# Shaping a nanobody against a DUF2635 domain-containing protein

The nanobody covers a patch of its target, a DUF2635 domain-containing protein, made of two short strands, the loop between them and nearby helical residues. This surface offers nonpolar side chains, scattered charges and exposed backbone.

Target sequence: MFIISKRRVILPSSDGTKAHTVPRDYVGEIPDWAADTDYFRALVADGKIGVPESRKDKDTQETAEKPVKVRRGDKTTEE

Starting nanobody: QLQLVESGGGLVQPGGSLRLSCAASGFTISDYYMAWVRQPHGKGLEYIATIFDEDDQKWYSDSVKGRFTISRDNAKNTLYLQMNSLKPEDTAMYYCARLRLENEILTIKYKGQGTQVTVSS

Co-folded model of the target and the binder:
């Protein structure tokens, strides 16, 4: 899957046994297993990762927007 | 030289809470990916919570998401797992682990001796 990410992020698999590292300012592909997770979908919904389809994302997606209720995968800072 | 020592397990009723601690020595936990993994009796290890990098990214398995919280205290070099709303299915030996990422695979490089958590009426 083709993505744009301005920040460095780690993309774990659904079972947590694999992880893909996305460097800062990355434009390119990532493995399908890293994109096919609720974790990844939350980052996309939160605007931290862009998923442009070639022309389709720019030309025909007029108001396609956002699922607002996608949770961030982890908001757990306790202490 | 490297040591991970888990503590804080015990017997608790369903719906209860426990906080596990893992004291690390011989390395700095903020330099590594750290995780809690668990092993129910007679079964394989399950990765349940991972903290990547020094401060931000945390992953939880679907079985514990919303109930468990991984955190760390870098000044004490200690990793924590806050476990709330415990269920009988959470009964397992819990291990603190230092992970290694190689070829996109997260493997356990070091693991402690574990602390038992038993959730039963």
């Amino acid at each position: 899957m083709f993505i744009i990410s301005k920040r460095r992020v780690i993309l774990p698999s659904s079972d947590g046994t694999k992880a893909h590292t996305v460097p800062r300012d990355y434009v390119g592909e990532i493995p399908d297993w890293a994109a096919d997770t609720d974790y990844f979908r939350a980052l996309v919904a939160d605007g931290k990762i862009g998923v442009p389809e070639s022309r389709k994302d720019k030309d025909t997606q007029e108001t396609a927007e956002k699922p607002v209720k996608v949770r961030r995968g982890d908001k757990t800072t306790e202490e | 030289q490297l040591q991970l020592v888990e503590s804080g397990g015990g017997l608790v009723q369903p719906g209860g809470s426990l906080r596990l601690s893992c004291a690390a020595s011989g390395f700095t936990i903020s330099d590594y990916y750290m995780a809690w993994v668990r092993q129910p009796h007679g079964k394989g290890l399950e990765y349940i919570a991972t903290i990547f990098d020094e401060d931000d990214q945390k992953w939880y398995s679907d079985s514990v998401k919303g109930r468990f919280t991984i955190s760390r205290d870098n000044a004490k070099n200690t990793l924590y797992l806050q476990m709330n709303s415990l269920k009988p299915e959470d009964t397992a030996m819990y291990y603190c682990a230092r992970l290694r990422l190689e070829n996109e695979i997260l493997t356990i490089k070091y693991k402690g001796q574990g602390t038992q958590v038993t959730v039963s009426s």

Numbering runs sequentially along each chain and follows no antibody scheme. All structures and binding outcomes here are computer predictions, not measurements. Each trial mutates the best design so far, initially the starting nanobody, and is compared with it.

## The CDR2 region and CDR3 across the target's strands

Trial 1 combines F52I and E104Y. Predicted binding is greatly reduced, and both are dropped. Binder F52 had rested against target I10 and P12, while binder E104 paired with the backbone of target A19, hydrogen-bonded to H20 and touched W33. The variant cannot be placed reliably, so the cost may lie in losing the ring, the carboxylate or both.

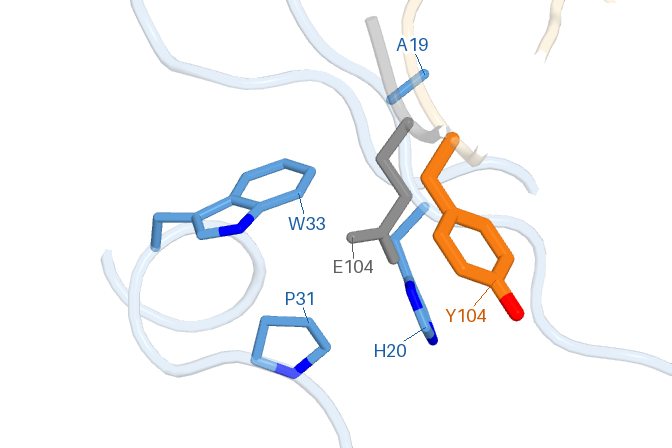
E104Y near target A19, H20 and W33, with the old side chain gray, the new one orange and target residues blue. Dashes in these pictures mark polar contacts in a single prediction; the text counts only contacts that most of the models share.

Trial 2, Q57E, leaves predicted binding about unchanged and is not kept. The glutamine hydrogen-bonds to target Y39 and the backbone of I10, whereas glutamate, lacking an amide donor, only grazes them. The binder shifts, and its Y33 and D53 gain a hydrogen bond and a salt bridge with target R8, which may compensate.

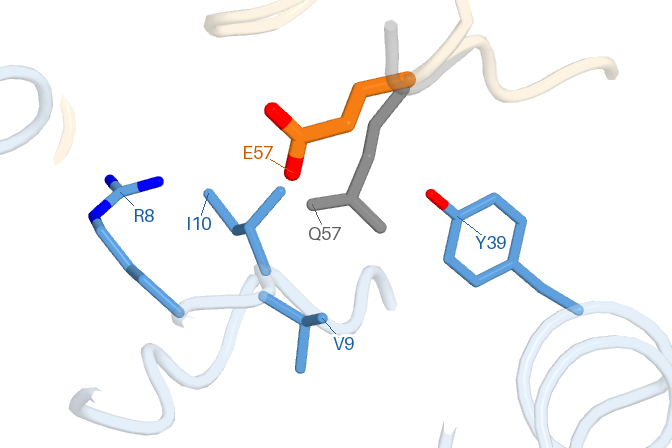
Q57E beside target R8, V9, I10 and Y39.

Trial 3 makes L106Y, and predicted binding is reduced. Leucine, which stays, lies against target T17, K18 and A19 and shares a backbone hydrogen bond with T17. Tyrosine yields no dependable pose, leaving open whether its ring or its hydroxyl is the difficulty.

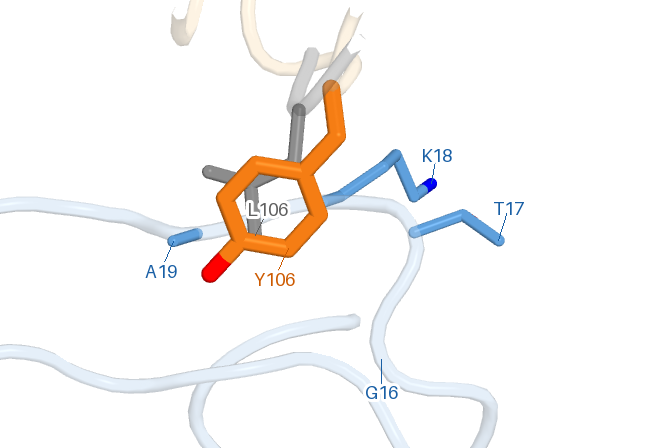
L106Y beside target G16, T17, K18 and A19.

With Q57V and W59E in trial 4, predicted binding is sharply reduced, and neither is retained. Binder W59 had spread over target P12, D15, G16 and Y39. Glutamate gives up that broad surface and could repel target D15, while valine cannot make the glutamine's side-chain hydrogen bonds. Without a trustworthy pose, these remain possibilities.

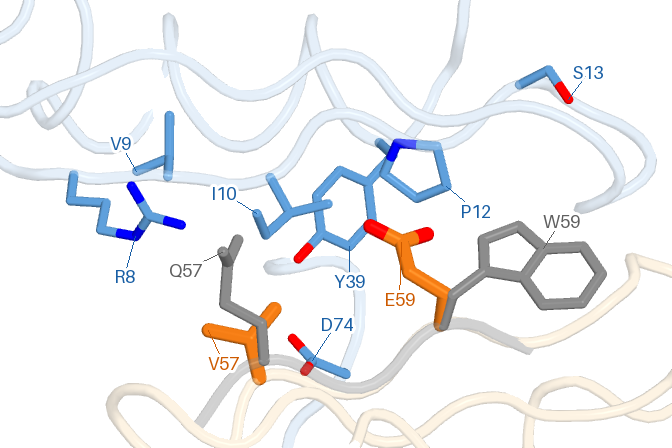
W59E and Q57V near target I10, P12 and Y39.

Trial 5 pairs D53E with E104R. Predicted binding is greatly reduced, so the pair is discarded. Binder D53 had no consistent partner, whereas E104 engaged target A19, H20 and W33. That makes the charge reversal the likelier cause, though the mutations are not separated and the variant's placement is uncertain.

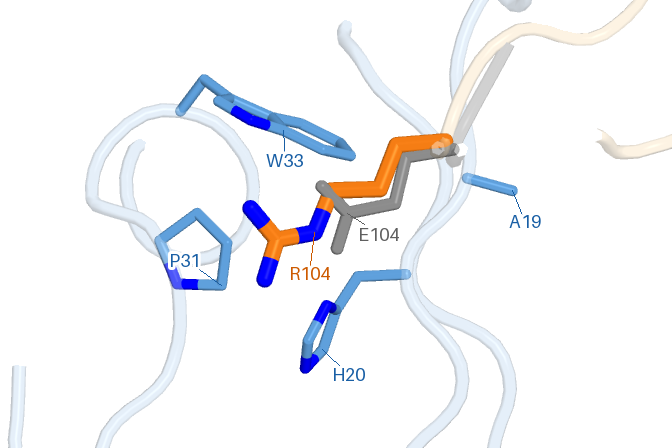
E104R near target A19, H20, P31 and W33.

In trial 6, K58Y leaves predicted binding essentially unchanged. Although the binder shifts, lysine and tyrosine alike only brush target Y39, so the ring appears to find nothing to hold. The starting nanobody remains the best design so far.

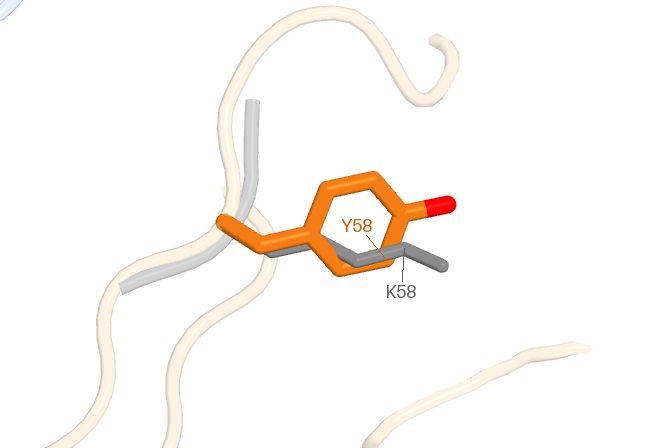
K58Y, with no target residue near enough to draw.

## The target's loop and the strands on either side

Trial 7 introduces L106F. Predicted binding is improved, and the mutation is carried forward. Phenylalanine keeps the backbone bond to target T17 and the contacts with T17, K18 and A19. The pose adjusts, loosening the packing of binder E104 on target H20 and of binder I105 on target K18. A flat ring may cover this stretch more fully than leucine does. Since tyrosine differs only by a hydroxyl, that polar group, costly to bury without a partner, probably explains trial 3.

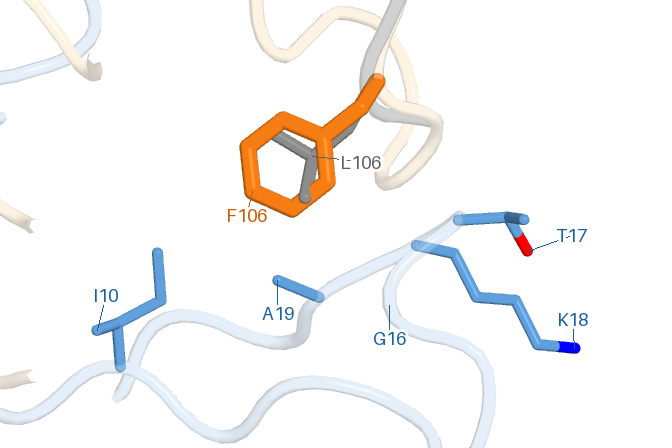
L106F among target I10, G16, T17, K18 and A19.

Trial 8 brings Y33H and E54G, and predicted binding is improved. Both join L106F in the best design so far. The contacts do not explain the gain: histidine only skims target I10, where tyrosine had nestled, and glycine gives up a salt bridge to target R8. Glycine's flexibility might help the binder settle into its shifted pose, but neither mutation can be credited alone.

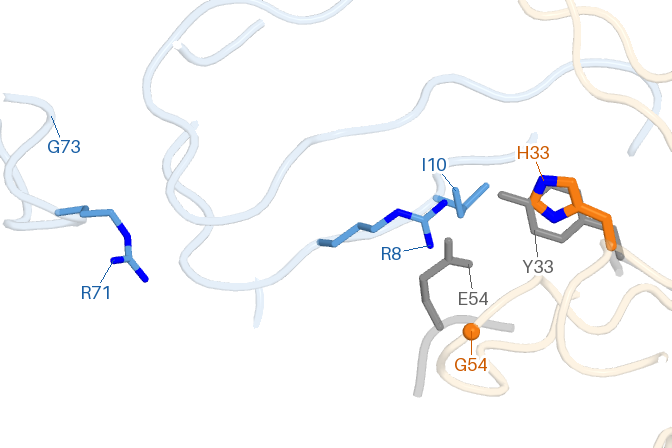
Y33H and E54G near target R8 and I10.

After L101R and I105M in trial 9, predicted binding is strongly reduced, and both are rejected. Arginine keeps leucine's contact with target A19 and adds hydrogen bonds to that residue's backbone and to T21. Methionine settles against target K18, which isoleucine hardly reached. However, the arginine also sits near the positive target R8. Repulsion may outweigh the added contacts, although a cost from methionine cannot be excluded.

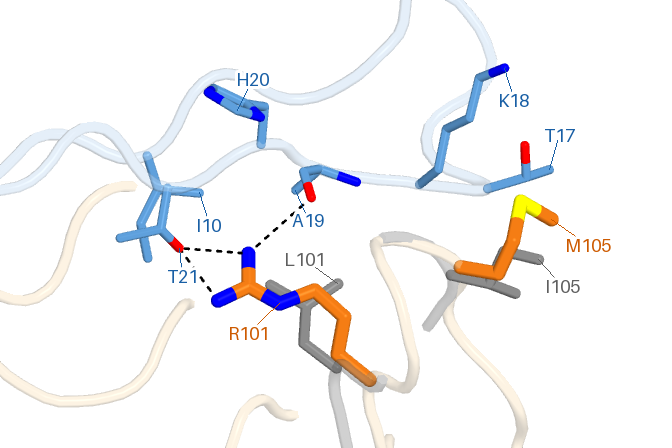
L101R and I105M beside target K18, A19 and T21.

Trial 10 tests D55L, with predicted binding about unchanged. Aspartate lay at the fringe of target R8. Leucine instead leans on target I10, and binder D53 gains a backbone hydrogen bond with target R8. These additions bring no clear benefit, so aspartate stays.

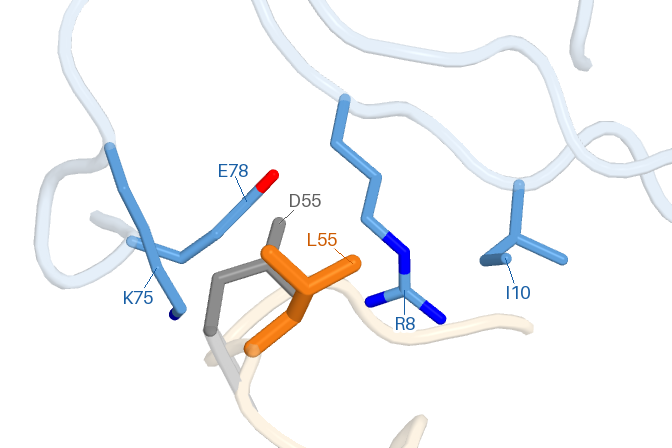
D55L near target R8 and I10.

Trial 11 makes E104V. Predicted binding is reduced, and glutamate is retained. Valine preserves the backbone pairing with target A19 and still touches W33, but loses the hydrogen bond to H20 and the packing against A19. The polar link to the histidine probably matters, and renewed contact between binder I105 and target K18 does not make up the difference.

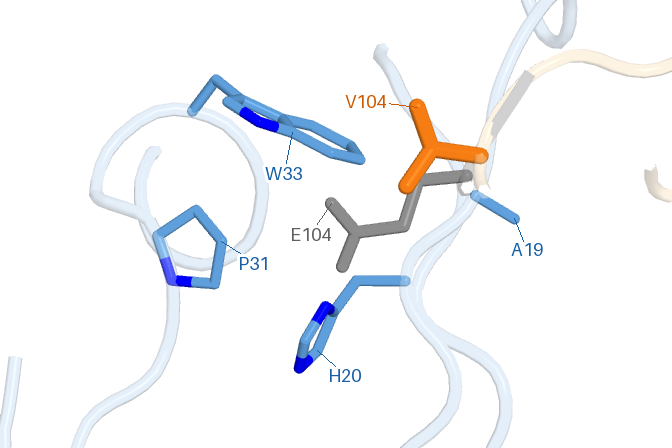
E104V beside target A19, H20 and W33.

Trial 12 couples F52Y with F106S. Predicted binding is greatly reduced, and neither goes forward. Serine removes the ring that covered target T17, K18 and A19, while tyrosine adds a hydroxyl to the ring facing nonpolar target I10 and P12. Either could hurt, and no reliable pose emerges to distinguish them.

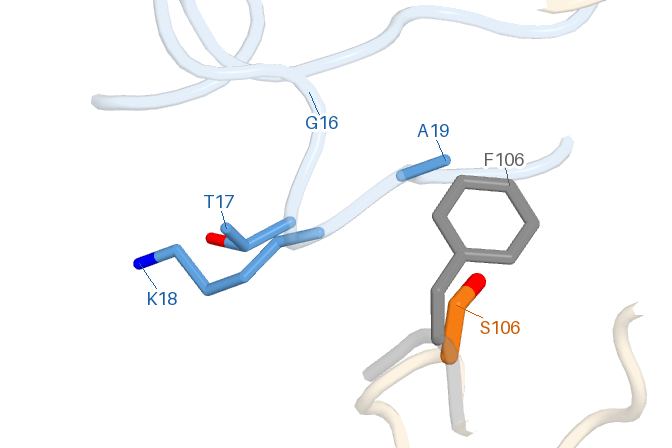
F106S beside target G16, T17, K18 and A19.

For E104D, in trial 13, predicted binding is roughly unchanged, so glutamate stays. Though shorter, aspartate maintains the backbone pairing with target A19, the hydrogen bond to H20 and the contact with W33. Set beside valine, this suggests that a carboxylate reaching target H20 matters more than exact side-chain length.

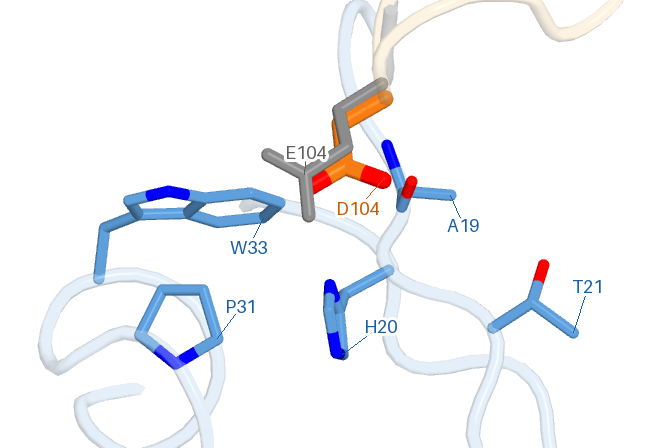
E104D among target A19, H20, T21 and W33.

## Around target Y39 and A19

Trial 14, Q57L, leaves predicted binding about unchanged and is not adopted. Leucine forfeits the hydrogen bonds to target I10 and Y39 and meets target K48 instead. Meanwhile, binder H33 gains contact with target I10, and binder F52 with target Y39. As with Q57E, contacts elsewhere seem to offset the lost bonds.

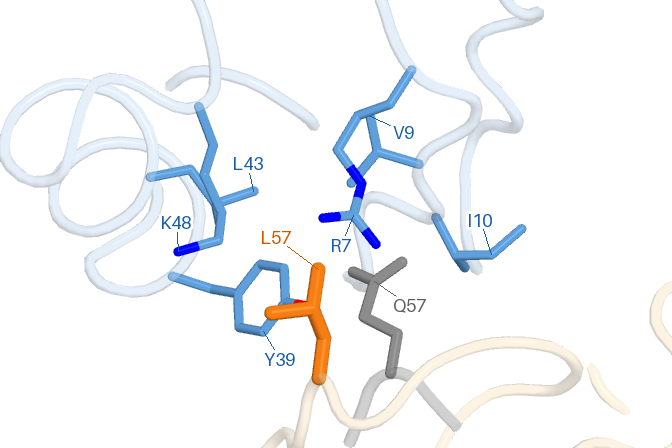
Q57L near target I10, Y39, L43 and K48.

In trial 15, the mutation is L101F and predicted binding is reduced, so leucine remains. Both side chains rest on target A19, but with phenylalanine present, binder E104 loses its packing against target W33. The larger ring may disturb how the rest of CDR3 sits.

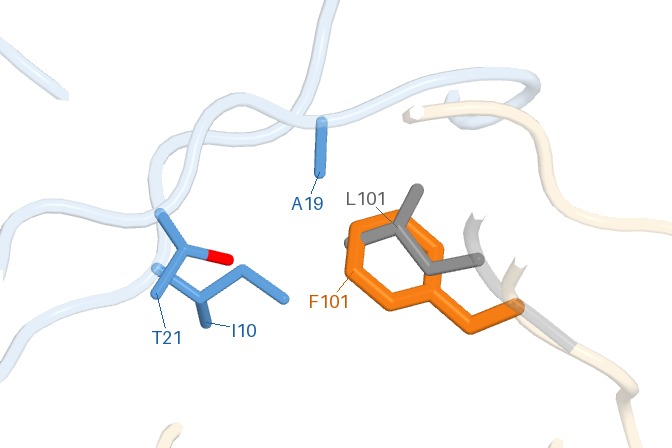
L101F beside target I10, A19 and T21.

Trial 16 introduces K58I. Predicted binding is improved, and the mutation is kept. Where lysine scarcely met target Y39, the new residue makes a backbone hydrogen bond to it. Isoleucine is branched near the backbone and favors an extended strand, so it may position the main chain for this bond in a way that neither lysine nor tyrosine does.

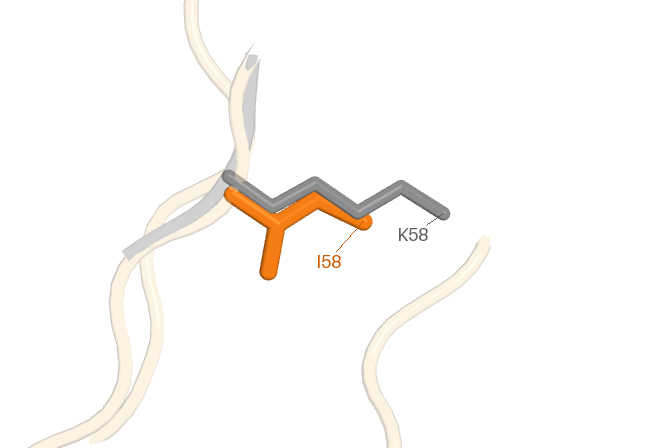
K58I, with no target residue within drawing range.

## The whole interface

The best design overall carries Y33H, E54G, K58I and L106F. Its predicted binding is greatly improved over the start, and its interface is modelled with confidence.

Final nanobody: QLQLVESGGGLVQPGGSLRLSCAASGFTISDYHMAWVRQPHGKGLEYIATIFDGDDQIWYSDSVKGRFTISRDNAKNTLYLQMNSLKPEDTAMYYCARLRLENEIFTIKYKGQGTQVTVSS

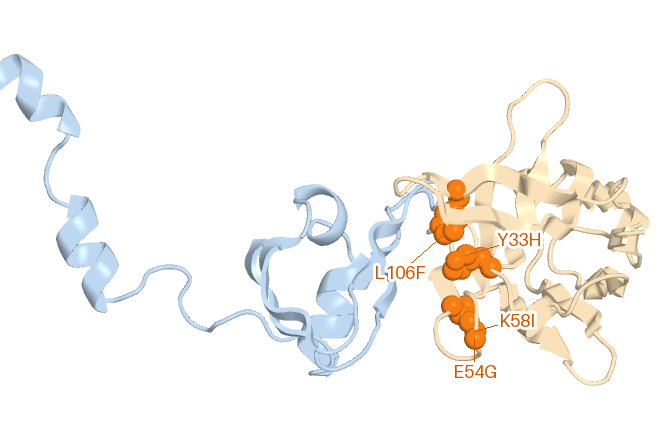
The final complex, with the target pale blue, the binder pale orange and side chains that differ from the start as orange spheres.

Along target T17 to H20, the predictions favor a CDR3 that pairs backbone to backbone through binder positions 104 and 106. They prefer phenylalanine at 106, an acidic residue at 104 to reach target H20, and leucine at 101 against target A19.

Across target I10, P12 and Y39, the favored design keeps the binder's aromatic F52 and W59, though neither is mutated alone, and uses isoleucine at 58 with its backbone bond to target Y39. Binder H33 and G54 are favored as a pair, and binder D53 forms the final salt bridge to target R8. Binder positions 55 and 57 are more forgiving, with both accepting leucine and 57 also glutamate.

The predictions argue against tyrosine at binder position 106, valine at 104 and phenylalanine at 101. Less certainly, because the evidence comes from paired mutations, they also discourage arginine at 101 or 104 and removing the rings at 52, 59 or 106.